The target is a beta-lactamase from Chitinophagaceae.

Target sequence: MEDDKAFEKGLNNTTTAYDLMLLFEKIAQGKAVNATASQAMIKILLDQHFNDVIPAHLPPDVKVAHKTGEISGVRHDAGIVFLPDGRKYVLVLLSKQLPDVKAGIQAMANVSALIYRHMQAK

Starting binder sequence: MEVRERQEELIELLKRVAEEIKEENDDFGVRYLDMTVRVSDDRYRVFADMRFRVRSDDGSKDAYIEVAVFVSRKPDDLDDDFF

The predicted pose of the binder on its target:
């Protein structure tokens, strides 16, 4: 209980997740700089080599425009998932101080797959 | 009335997602903390930020996973194909 309060202060990453979400939303809407630039960004983001988080457990033909990284000790994968019917959504996954990085990556990949199943079901 | 129903549908979907994340990650020691929901000014977009505490295996310091999902559910007559 007391540890949860201190832990929540360390979790003040909501600003970072929200900022990443806003960025990817603008890209997805064609509003990052302009429509041409946003499409160029999507093309680059679709061709990433580090695909062990958001795309890892999705069907292989599902397009994911995403970027992994680290900001102030917080690891992230943030991106746009394109549904087969033409819809899309933005997903941001953050982790900090994972006790088992490999297990944490698998957990986040499972989270992505779970979200995809719910989004695909109307 | 119609907009409010769509917001509620998206929120309920995200609540189910949060519970399933906890269940599917039980072996990882995941504890669901909370979900913060924001609705956009146009009221068709829902941002959910779900926070989970992950216990470290040596007990020295807890870790966390934060899942931020942005979803939109617009009527058919809107021009945006965002979810």
């Amino acid at each position: 209980m007391e540890d949860d309060k201190a832990f929540e202060k360390g979790l003040n990453n909501t600003t970072t997740a929200y900022d990443l979400m806003l960025l990817f939303e603008k890209i997805a809407q064609g509003k990052a700089v302009n429509a041409t630039a946003s499409q160029a960004m999507i093309k680059i983001l679709l061709d990433q080599h580090f695909n062990d988080v958001i795309p890892a457990h999705l069907p292989p033909d599902v397009k994911v425009a995403h970027k992994t990284g680290e900001i102030s000790g917080v690891r992230h994968d943030a991106g746009i998932v394109f549904l087969p019917d033409g819809r899309k959504y933005v997903l941001v996954l953050l982790s900090k101080q994972l006790p088992d990085v490999k297990a944490g990556i698998q957990a986040m990949a499972n989270v992505s797959a779970l979200i995809y199943r719910h989004m695909q079901a109307k | 009335m119609e907009v409010r129903e769509r917001q509620e549908e998206l929120i309920e979907l995200l609540k189910r997602v949060a519970e399933e994340i906890k269940e599917e990650n039980d072996d990882f020691g995941v504890r669901y903390l909370d979900m913060t929901v924001r609705v956009s000014d146009d009221r068709y977009r829902v941002f959910a930020d779900m926070r989970f505490r992950v216990r470290s295996d040596d007990g020295s310091k807890d870790a966390y996973i934060e899942v931020a999902v942005f979803v939109s559910r617009k009527p058919d007559d809107l021009d945006d194909d965002f979810f």

All structures and effects described here are a model's predictions, plausible but untested by experiment.

What does D57E do to the starting binder, our working design? Predicted affinity is essentially unchanged. The binder's loop residue Asp57 only grazes target Pro99, and the longer glutamate finds no steady partner, so little seems to be at stake here.

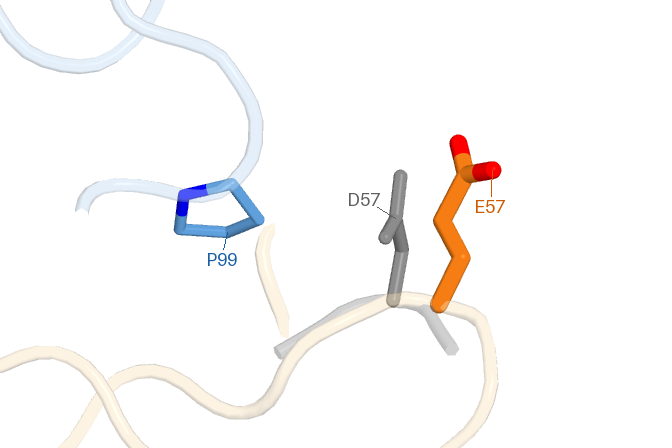
D57E beside target Pro99, with the old side chain gray, the new one orange and target residues blue. These views use one predicted model apiece and draw its polar contacts as dashes; the description keeps to bonds found in a majority of the models.

How does E24W, in the binder's first helix, fare? Computed binding stays about level. Glu24 lies against target Leu114 and forms a salt bridge with Arg117, whereas tryptophan rests on Ala107, Asn110 and Val111. The new packing may roughly repay the lost charge pair.

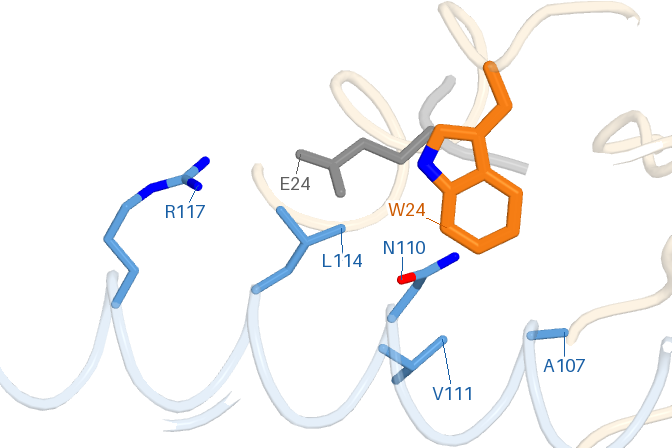
E24W with target Ala107, Asn110, Val111, Leu114 and Arg117.

And N25H, one position along? The mutant performs much like the working design in silico. Asn25 brushes target Ala107 and Val111, and histidine makes no lasting contact, so only a marginal touch is lost.

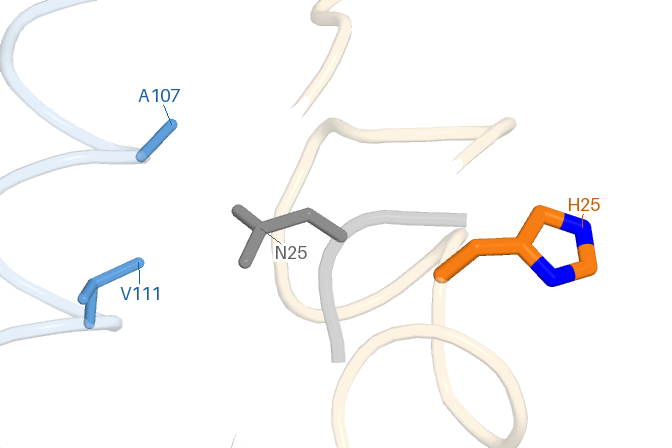
N25H with target Ala107 and Val111.

What about V69I, in the binder's third strand? Predicted binding holds steady. Val69 just reaches target Val90, Leu91, Ile115 and Met119, while isoleucine settles against Ile115. The extra carbon fits these hydrophobic surroundings but apparently adds little.

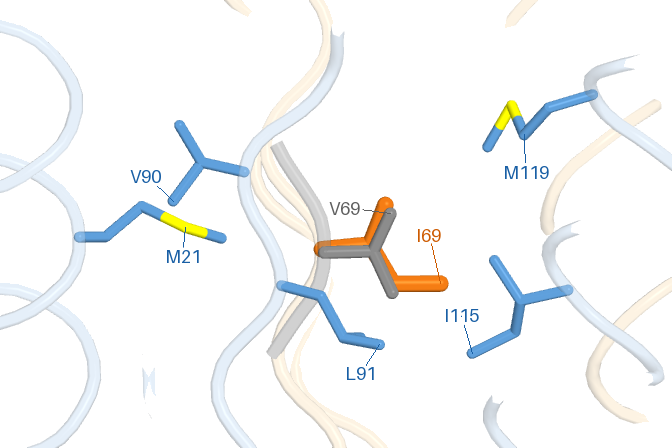
V69I with target Met21, Val90, Leu91, Ile115 and Met119.

What happens with R45D+E66L+V67K+F82D? Computed binding goes down, and the model cannot place the binder with confidence. In the working design, Arg45 of the second strand pairs with target Glu25. In the third strand, Glu66 hydrogen-bonds through its backbone to target Leu94, and Val67 sits against Leu93 and Val111. The binder's loop residue Phe82 covers target Ala28, Lys88 and Val90. An acid facing an acid, or a charge at either packing site, could be responsible, but we cannot separate them.

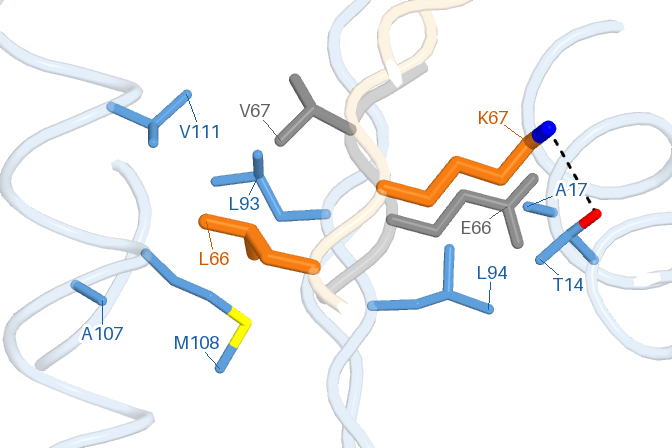
E66L+V67K with nearby target residues, including Leu93, Leu94 and Val111.

Does A68V, also in the third strand, make a difference? Predicted affinity barely moves. The backbone of Ala68 bonds to target Val92, while that of valine bonds to Leu94 and its side chain meets Ala17. This suggests that the strands can pair in another register at little cost.

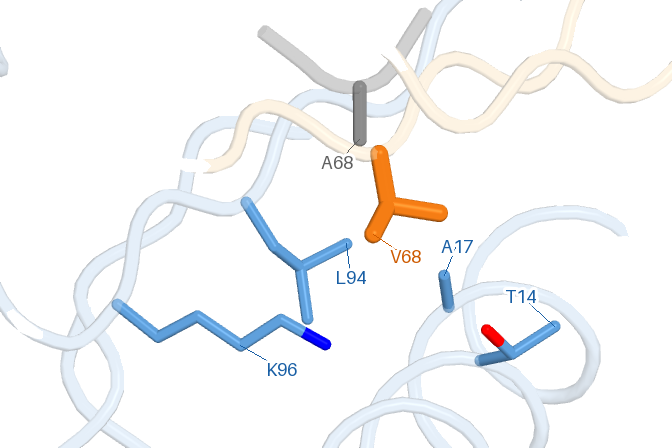
A68V with target Thr14, Ala17, Leu94 and Lys96, the old binder overlaid on the new pose.

What if we return to the first helix with N25D? Predicted binding is stronger, and this mutant becomes the working design. Aspartate gives up asparagine's faint touch on target Ala107 and Val111 without finding a partner, and some packing elsewhere disappears, including binder Ile21 on target Val111. The contacts do not explain the gain.

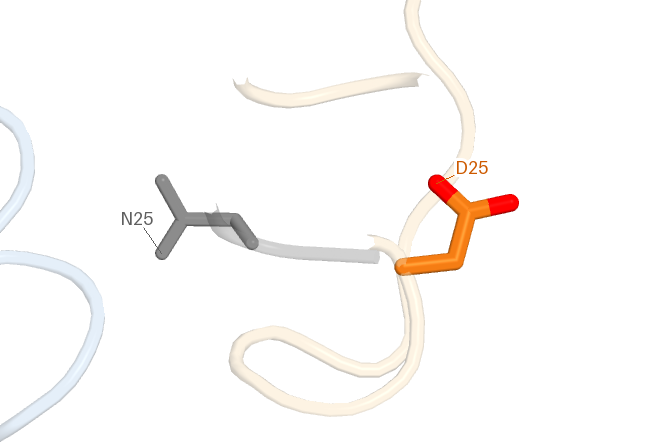
N25D, the old binder overlaid on the new pose, with no target residue close enough to draw.

With Asp25 in place, how does A68L behave? Computed binding is about the same. The binder shifts, and the backbone bond again moves from target Val92 to Leu94, which the leucine side chain also touches. Both larger residues tried here thus alter the pairing with no predicted benefit.

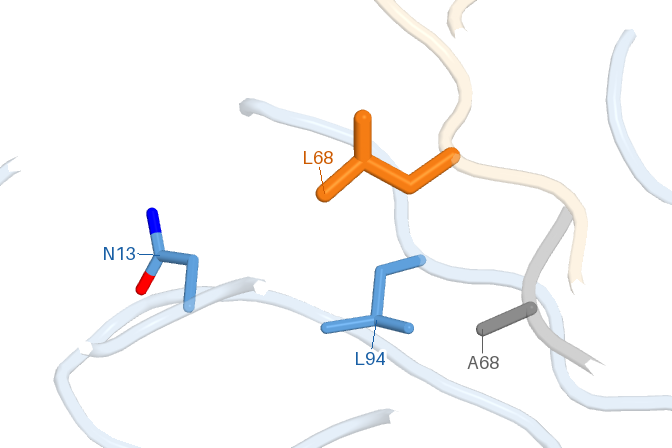
A68L with target Asn13 and Leu94, the old binder overlaid on the new pose.

Where does S40T+A63S+E66D+V69L take us? The mutant underperforms in silico. In the first strand, Thr40 skims target Tyr18, where serine had no steady contact. In the third, Ser63 trades alanine's packing on target Leu98 for contact with Gln97, including a hydrogen bond to its backbone. Asp66 keeps the backbone bond to target Leu94 but leaves Lys96, and Leu69 presses on Tyr89, Ile115 and Met119. The binder also shifts, so the new contacts may come at the expense of overall fit, though no single substitution can be blamed.

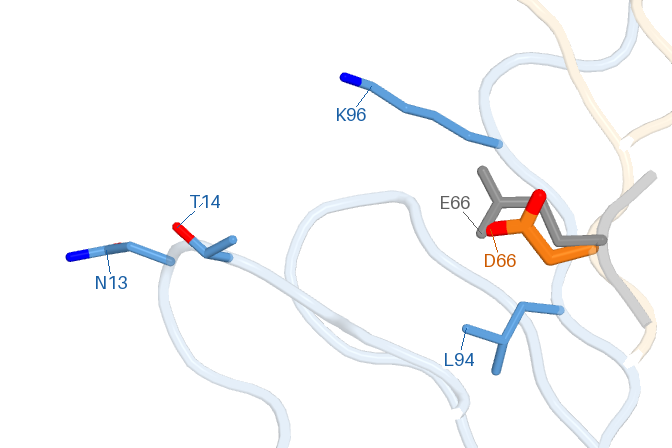
E66D with target Asn13, Thr14, Leu94 and Lys96.

What is the effect of F47L, in the second strand? Predicted affinity is much as before. Phe47 lies on target Tyr18 and Met21, whereas leucine scarcely reaches Thr14. The ring's packing appears dispensable in this design.

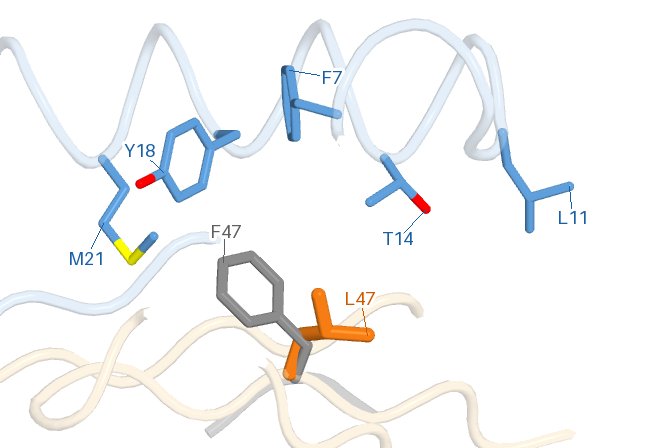
F47L with nearby target residues, including Thr14, Tyr18 and Met21.

How about V67Y, in the third strand? Predicted binding is far weaker. Val67 nestles against target Leu93 and Val111, and tyrosine loses both, merely grazing Val92. Valine is compact, nonpolar and well suited to strands, and a large ring with a hydroxyl probably cannot fit the same space.

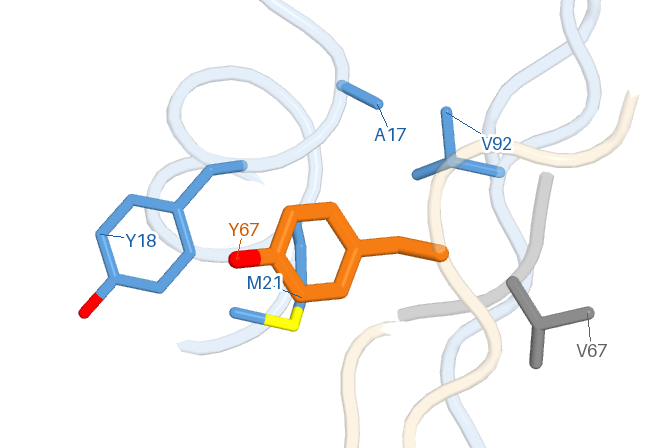
V67Y with target Ala17, Tyr18, Met21 and Val92, the old binder overlaid on the new pose.

What comes of M1E+E9G+D27N+D81N? The combination is computed to be unfavorable. Binder positions 1 and 9 have no steady target contact before or after. In the first helix, Asn27 gains a light touch on target Asn110, while in a loop Asn81 loses aspartate's slight contact with target Arg87. These small changes hardly account for the result. Glycine at position 9 may loosen the helix, but it is not tested alone.

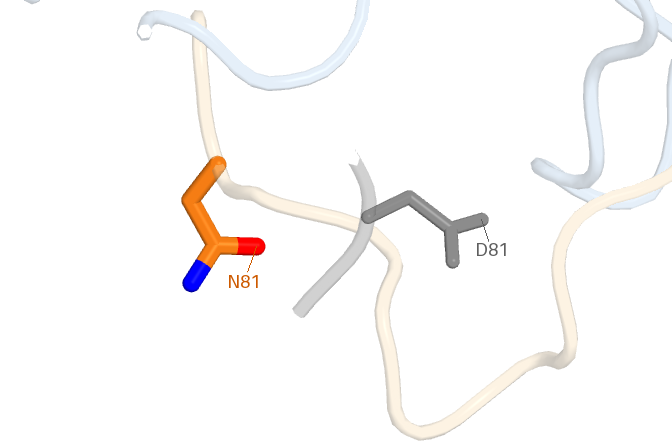
D81N, the old binder overlaid on the new pose, with no target residue close enough to draw.

What should we expect from D25L+K61T+F70L+S72R? Predicted affinity is much higher, and this mutant becomes the working design. At the end of the third strand, Ser72 had no steady partner, but arginine forms a salt bridge with target Glu25 and lies against Gln29. Leu70 preserves phenylalanine's packing on target Met21, Glu25 and Val90, along with the backbone bond to Val90. The binder's Leu25 brushes target Val111, and loop position 61 stays free of steady contact. The pose shifts too, bringing binder Val17 and Glu20 onto target His118 and Leu13 onto Lys122. The new charge pair is an attractive explanation, but the credit belongs to the whole set.

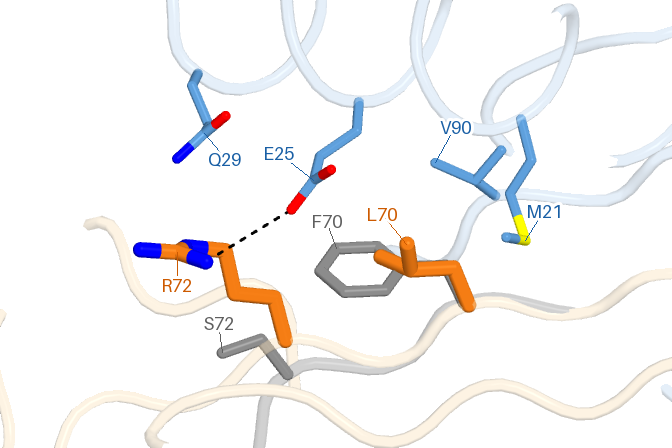
F70L+S72R with target Met21, Glu25, Gln29 and Val90.

On this background, what does S56Y+E66Y+V67W+F83L do? Computed binding goes down sharply. The binder's loop residue Tyr56 packs against target Pro99, which serine only skimmed. But Tyr66 loses the backbone bond to target Leu94, and Trp67 loses Leu93 and Val111. At the binder's tip, Leu83 keeps none of phenylalanine's contacts with target Leu83, Arg87, Met119 and Lys122. Given the result with V67Y alone, bulk at position 67 is a likely contributor.

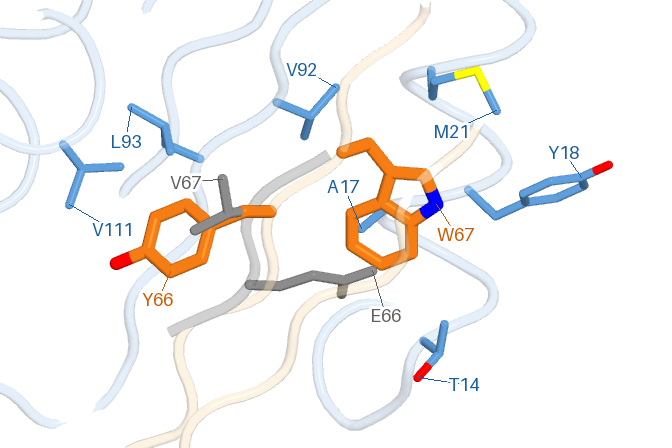
E66Y+V67W with nearby target residues, including Val92, Leu93 and Val111, the old binder overlaid on the new pose.

How does V3Y, early in the first helix, compare? Predicted affinity is lower. Neither side chain has a steady hold on the target. Elsewhere, binder Phe28 leaves target Val111 and Leu114, while the third strand gains some packing. Any effect is presumably indirect, and its cause is unclear.

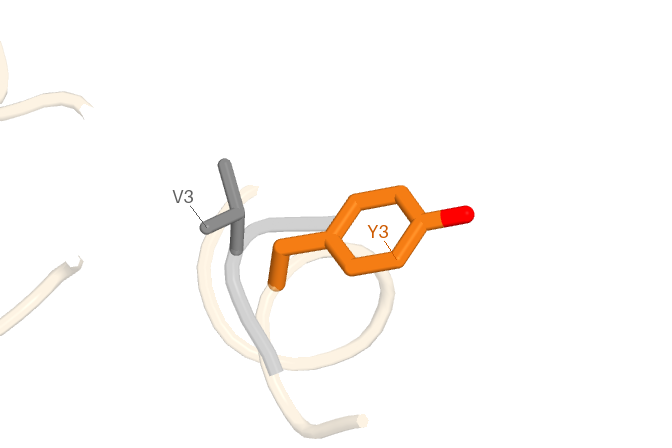
V3Y, with no target residue close enough to draw.

And what of D49R, in the second strand? This mutant underperforms the working design in silico. Asp49 has no steady contact, while arginine reaches target Thr14, which offers no opposite charge. The binder shifts, and its Phe28 loses target Asn110 and Val111, so the new touch may cost better packing elsewhere.

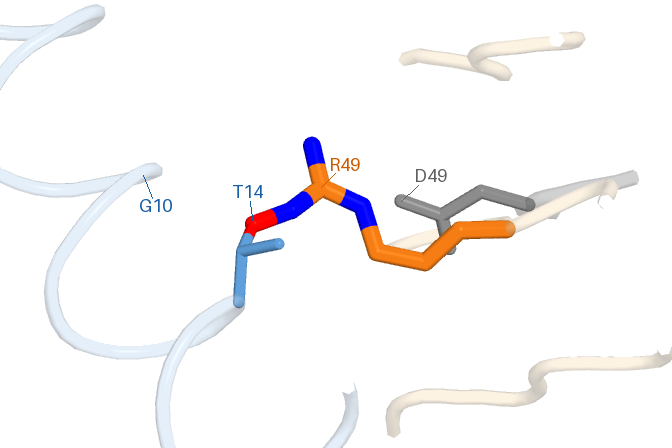
D49R with target Gly10 and Thr14.

The best design overall is therefore the D25L+K61T+F70L+S72R mutant, which differs from the start by N25L+K61T+F70L+S72R. Its predicted binding is far stronger than the starting binder's, and its interface is modelled with confidence.

Final binder sequence: MEVRERQEELIELLKRVAEEIKEELDDFGVRYLDMTVRVSDDRYRVFADMRFRVRSDDGSTDAYIEVAVLVRRKPDDLDDDFF

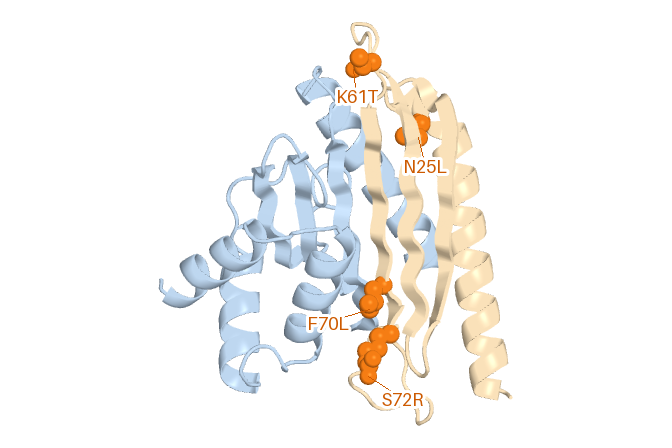
The final complex, with the target pale blue, the binder pale orange and side chains that differ from the start as orange spheres.

So what does this target want? The predictions favor a binder strand whose backbone, at positions 64, 66, 68 and 70, pairs with target Lys96, Leu94, Val92 and Val90. Position 67 is best kept compact and hydrophobic, against target Leu93 and Val111, while position 70 can hold leucine or phenylalanine. The favored design also offers Arg45 and Arg72 to target Glu25, and anchors its tail with Phe82 near target Lys88 and Phe83 on Met119. Its helix lays hydrophobic Leu13, Val17, Ile21 and Phe28 along the target surface around Val111, Leu114 and His118, with Glu20 paired to target Arg117. These side chains are not tested individually, so their separate worth is uncertain.

Binder positions 24, 47, 57, 68 and 69 tolerate the single substitutions tried. The predictions argue most clearly against a large ring at position 67, and also against tyrosine at 3 and arginine at 49. With less certainty, they discourage charges at the packing positions 67 and 82, and an acid facing target Glu25.